The target is a thioesterase domain-containing protein from Rhodobacterales.

Target sequence: MTPQSAQIILDENFADWVKALDLRVQAIDADHALIRMPLADHLARVGGIVSGQALAALADTTMVLAAVAHAGEFKPFATTDLHTQFLRPGVGTAILCRAEVVRAGRALVFARCDMTEEDSGKKVATATATFYAP

Starting minibinder sequence: GEERERRLRERLRRLQRELYPDADITDDDLDFAVDAFELRFERPVDEMSDDELRRQLLQFVPSIEADRNPDFDLAAALAEAAAARAAQQ

All structures here are computer models, and every effect on binding is predicted from them rather than measured.

The first design edits the binder with p.Phe41Leu and p.Gln59Tyr. Phe41, in helix 2, only grazes target Gln85, while Gln59, in helix 3, hydrogen-bonds to target Asp81 and the Thr80 backbone. With both edits in place, predicted engagement is far worse than for the starting design, which remains the running best. No reliable pose emerges, so new contacts cannot be read, but a rigid tyrosine may be unable to reproduce the glutamine amide's hydrogen bonds.

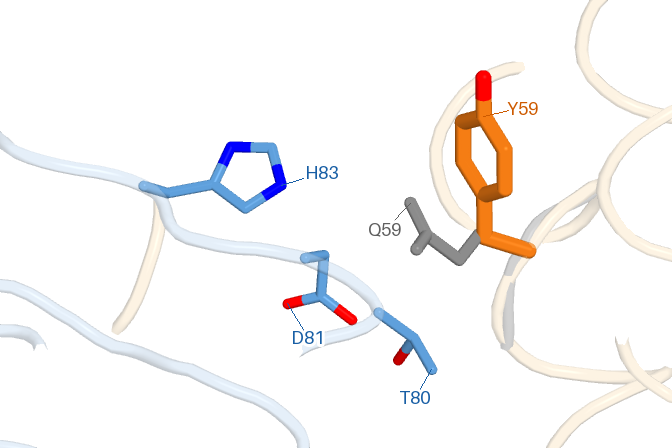
Binder edit p.Gln59Tyr overlaid on the earlier pose, with the old side chain gray, the new one orange, and target Thr80, Asp81 and His83 blue. Dashes in these pictures mark polar contacts in a single prediction; the text follows the consensus of the predictions, so the two can differ.

The next design pairs p.Phe41Ser with p.Asp67Tyr. Unlike the peripheral Phe41, Asp67 in helix 3 hydrogen-bonds to the backbone of target Arg106, Ala107 and Leu108. Should these edits be adopted, the target is expected to be held far more weakly. The binder's placement becomes uncertain. A small carboxylate can gather several backbone NH groups in a loop, an arrangement tyrosine probably cannot copy.

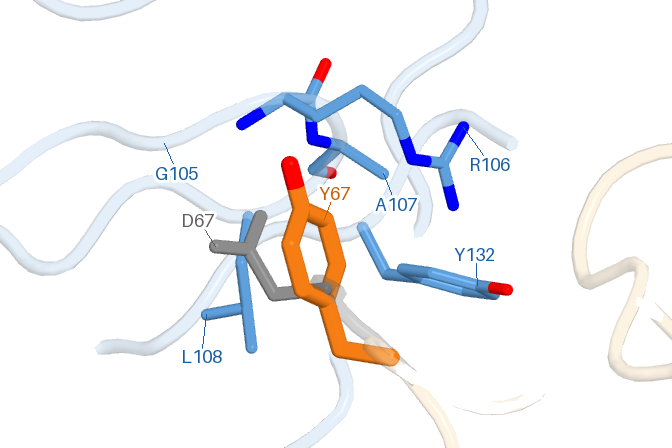
Edit p.Asp67Tyr on the earlier pose, beside target Gly105 to Leu108 and Tyr132.

Edits p.Asp28Trp and p.Gln59Thr replace a helix 2 aspartate that brushes target Arg103 and the glutamine bonded to target Thr80 and Asp81. The computed outcome for engagement is a large loss. There is no dependable pose to inspect; threonine may be too short to reach the target strand, though the bulky tryptophan could also contribute.

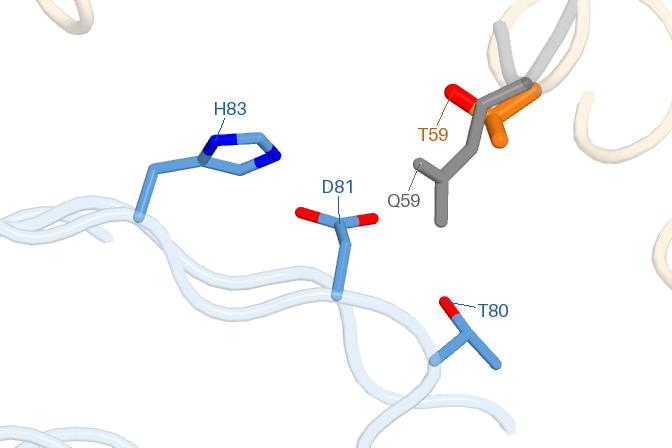
Edit p.Gln59Thr on the earlier pose, near target Thr80, Asp81 and His83.

Next come p.Arg40Gln and p.Asp67Glu. Arg40, in helix 2, forms a salt bridge with target Asp81 and rests against His83, while binder Asp67 holds the target's Arg106 loop. Per the predictions, the pair appears to compromise binding severely. The model settles on no clear arrangement. Glutamine gives up the positive charge, and glutamate, though still acidic, may be one carbon too long for the loop.

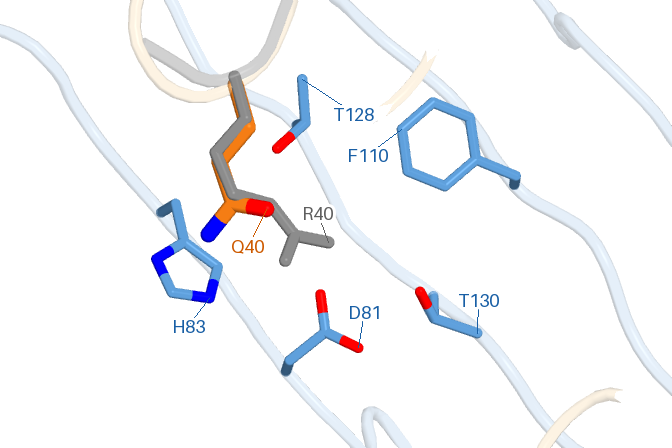
Edit p.Arg40Gln on the earlier pose, near target Asp81, His83 and Phe110.

Another design combines p.Asp29Trp and p.Ala66Tyr. Asp29, in helix 2, pairs with the charge of target Arg103; Ala66, in helix 3, touches target Tyr132 and bonds through its backbone to Arg106. With these edits in place, the target is predicted to be engaged far worse than by the running best. The new contacts are unresolved, but either large ring might crowd a site that held a small residue.

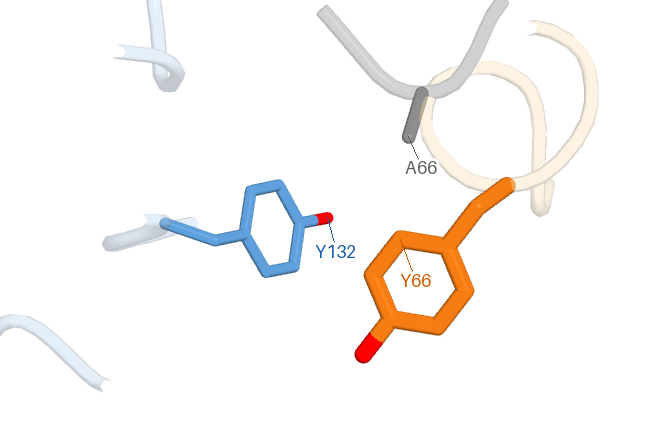
Edit p.Ala66Tyr on the earlier pose, beside target Tyr132.

Edits p.Arg40Gln and p.Gln59Arg swap the two binder side chains that bond to target Asp81. Should the swap be adopted, the predicted hold will be far weaker. No trustworthy pose results. Net charge is unchanged, which suggests that the position of each group matters more than simply having an arginine nearby.

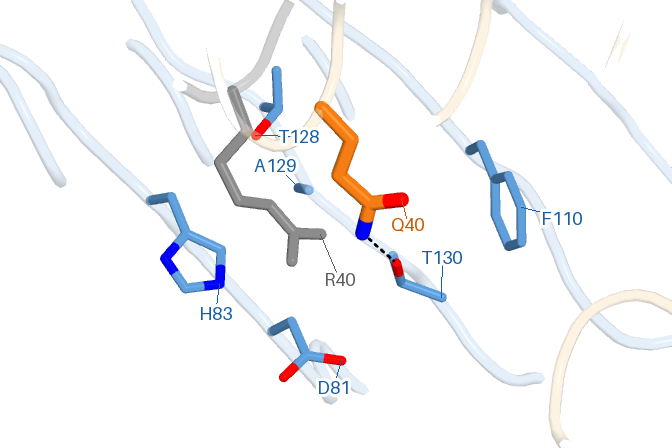
Edit p.Arg40Gln with target Asp81, His83, Phe110 and Thr128 to Thr130.

In p.Phe32Asp with p.Asp67Pro, the residues replaced are a helix 2 ring lying against target Arg103 and Phe110, and the loop-binding aspartate. The modelled outcome is a steep loss of engagement. The complex is poorly defined. Proline has no side-chain hydrogen-bonding group and can distort a helix, a plausible cause that cannot be separated from the edit at 32.

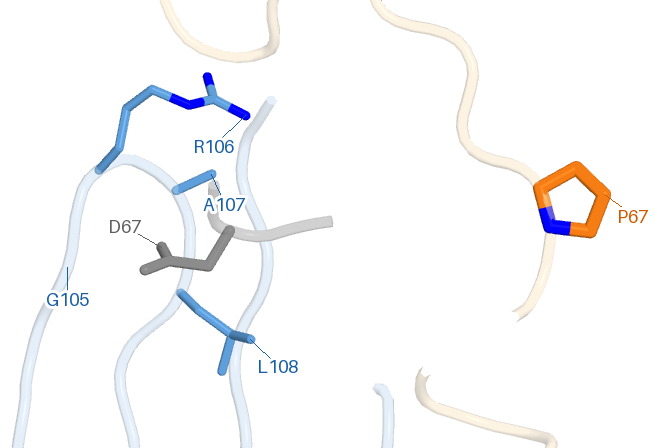
Edit p.Asp67Pro on the earlier pose, beside target Gly105 to Leu108.

The design with p.Arg40Glu and p.Gln59Arg again alters both partners of target Asp81. In the model, it appears to compromise binding heavily. Without a credible pose the reason is an inference: glutamate may repel Asp81, and arginine at 59 apparently does not compensate.

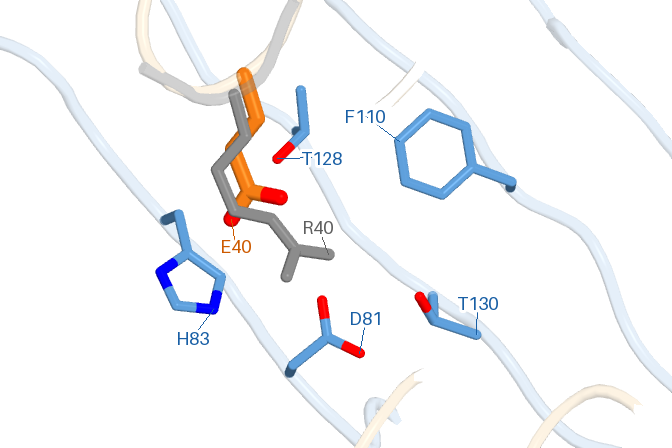
Edit p.Arg40Glu on the earlier pose, near target Asp81, His83 and Thr128.

Edits p.Phe32Ser and p.Ser63Leu shrink the ring that meets target Arg103 and Phe110 and enlarge a helix 3 serine lying against target Leu108. With both in place, computed engagement falls far below that of the running best. The binder cannot be placed with confidence. Leucine might seem a natural partner for Leu108, but the helix may sit too close to accommodate it.

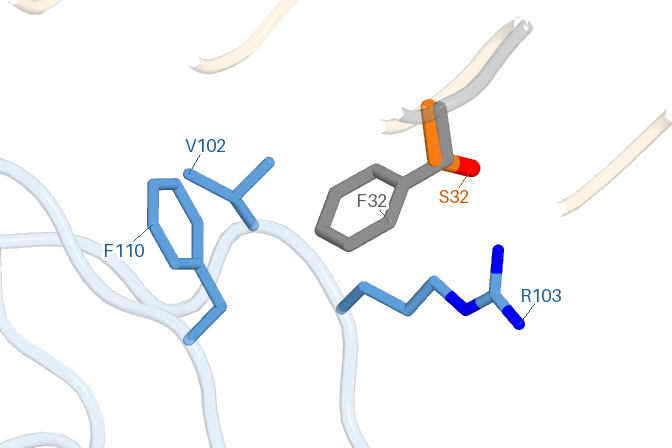
Edit p.Phe32Ser on the earlier pose, near target Val102, Arg103 and Phe110.

The same two positions, facing target Phe110 and Leu108, now receive p.Phe32Gln and p.Ser63Tyr. Should these be adopted, the target is predicted to be held much more weakly. The pose is again uncertain. Crowding at 63 would fit both designs, although each also removes Phe32.

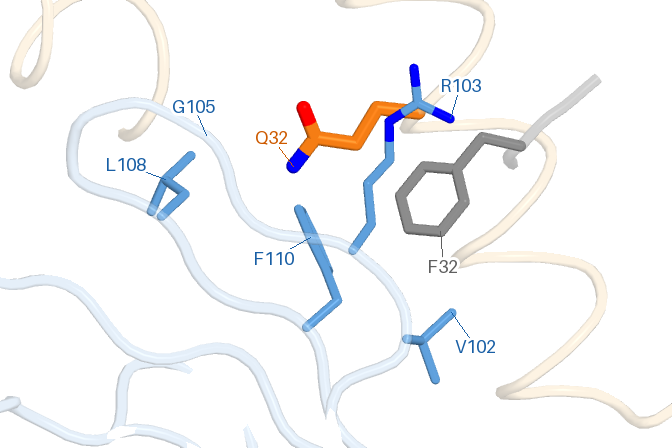
Edit p.Phe32Gln among target Val102, Arg103, Leu108 and Phe110.

Edits p.Asp28Leu and p.Ala66Arg alter the aspartate that skims target Arg103 and the alanine beside target Tyr132 and Arg106. The predicted outcome for engagement is a large loss. No contacts can be assigned, but arginine, like tyrosine before it, may be too large for position 66.

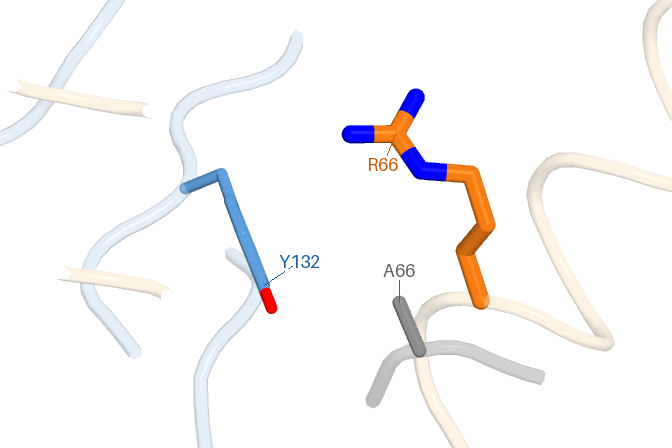
Edit p.Ala66Arg on the earlier pose, beside target Tyr132.

Combining p.Asp29Trp and p.Asp67Leu removes two binder carboxylates, one paired with target Arg103 and one bonded to the target's loop backbone. Per the calculations, this appears to weaken binding greatly, leaving the starting design as the running best. No firm pose is found. Leucine resembles aspartate in shape but cannot accept hydrogen bonds with its side chain, so shape alone is probably insufficient at 67.

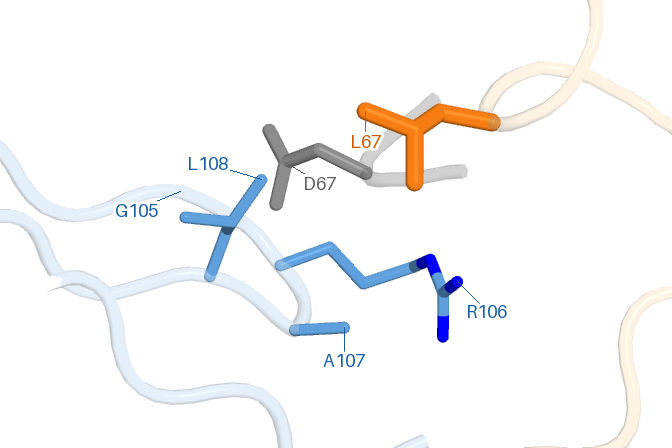
Edit p.Asp67Leu on the earlier pose, beside target Gly105 to Leu108.

Edits p.Asp29Gln and p.Phe32Glu replace the salt-bridge partner of target Arg103 and the ring against target Arg103 and Phe110. With them in place, the target is predicted to be engaged better than by the running best, and both are carried forward.

Neither new residue keeps a steady contact with the target, and the binder shifts. Its Leu39 gains a backbone hydrogen bond to target Arg112, its Arg40 leaves target Asp81 and His83 for Val102 and Phe110, and its Ala36 loses touch with Phe110. These exchanges do not clearly explain the gain.

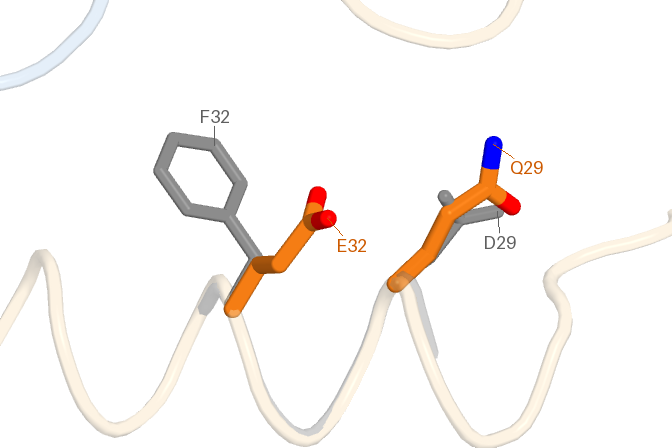
Edits p.Phe32Glu and p.Asp29Gln, with the old binder laid onto the new pose.

On this new running best, p.Glu32Phe and p.Ala36Trp change two helix 2 residues: Glu32, which has no lasting target contact, and Ala36, which just reaches target Val102. Should they be adopted, the target is expected to be held more tightly, so this design becomes the running best.

The restored Phe32 lies against target Val102, Arg103 and Phe110, while Trp36 spreads over target Val102, Phe110, Ala111, Thr128, Ala129 and Thr130. The pose shifts again, giving up the contacts that binder Leu39 and Arg40 had just gained. Arg40 recovers its salt bridge with target Asp81 and adds a backbone hydrogen bond to His83, and binder Asp28 pairs with target Arg103. Two rings one helical turn apart probably bury this largely nonpolar patch of strands well, though neither edit is tested alone.

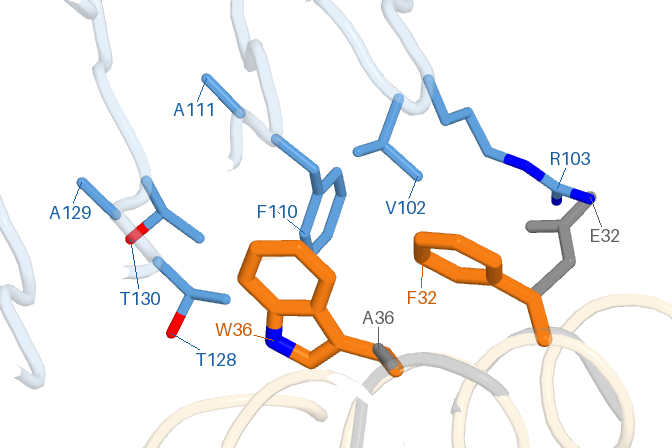
Edits p.Ala36Trp and p.Glu32Phe near target Val102, Arg103, Phe110 and Thr128 to Thr130, with the old binder laid onto the new pose.

The next design carries p.Glu42Lys and p.Asp67Asn. Glu42, in a binder loop, hydrogen-bonds to target Thr126, and Asp67 still holds the target backbone from Arg106 to Leu108. The computed outcome is a large loss of engagement, and neither edit is kept. No convincing pose remains. Asparagine is nearly aspartate's size but neutral, so charge may matter at 67, although the lysine could share the blame.

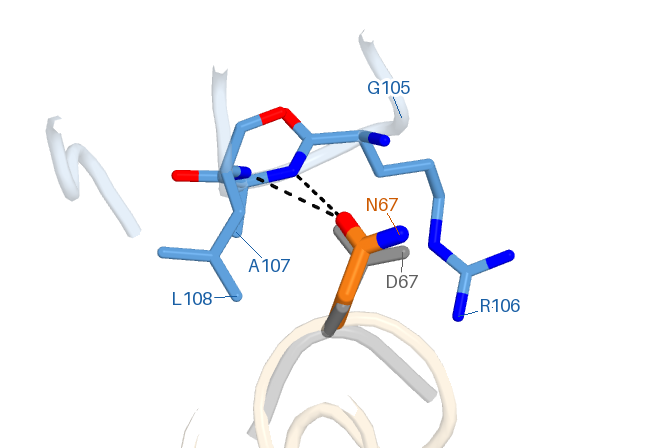
Edit p.Asp67Asn beside target Gly105, Arg106, Ala107 and Leu108.

Edits p.Glu42Leu and p.Ala75Trp replace the glutamate bonded to target Thr126 and a helix 4 alanine with no stable target contact. Per the predictions, the pair appears to boost binding, and both are kept. Leu42 now leans on target Gln85, and Trp75 covers target Ala78, Thr80 and Tyr132. Added burial at the margins of the interface probably outweighs the lost hydrogen bond, but each edit's share is unknown.

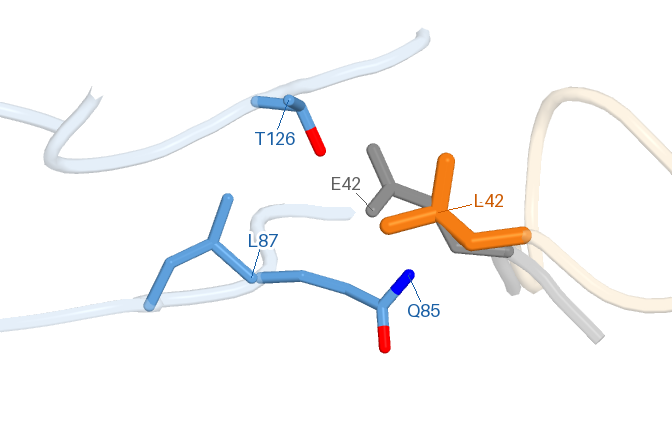
Edit p.Glu42Leu with target Gln85, Leu87 and Thr126.

This design is the best overall, with a confidently modelled interface and far better predicted binding than the start. It carries p.Asp29Gln, p.Ala36Trp, p.Glu42Leu and p.Ala75Trp, with position 32 back to phenylalanine.

Final sequence: GEERERRLRERLRRLQRELYPDADITDDQLDFAVDWFELRFLRPVDEMSDDELRRQLLQFVPSIEADRNPDFDLWAALAEAAAARAAQQ

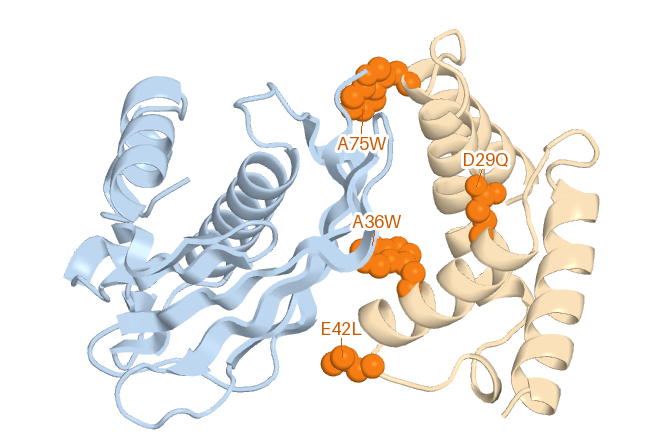
The whole final complex, with the target pale blue, the binder pale orange and side chains that differ from the start as orange spheres.

For this target, the predictions favor nonpolar coverage of the exposed strands, held in register by precise polar contacts. Coverage comes from aromatic residues at binder positions 32 and 36 over target Val102 and Phe110, supported by binder Leu39, Phe60 and Ile64. Tryptophan at 75 extends it to target Tyr132, and leucine at 42 to target Gln85. The favored polar residues are aspartate at 67 for the target backbone from Arg106 to Leu108, arginine at 40 and glutamine at 59 beside target Asp81, and aspartate at 28 opposite target Arg103.

The predictions argue against replacing binder Asp67, even with glutamate or asparagine, against changing Arg40 or Gln59, and against bulky residues at 63 and 66. Because the edits all come in pairs, these preferences are inferences. Large side chains appear most useful where an alanine falls short of the target, as at 36 and 75, and least useful where a small residue already sits against it.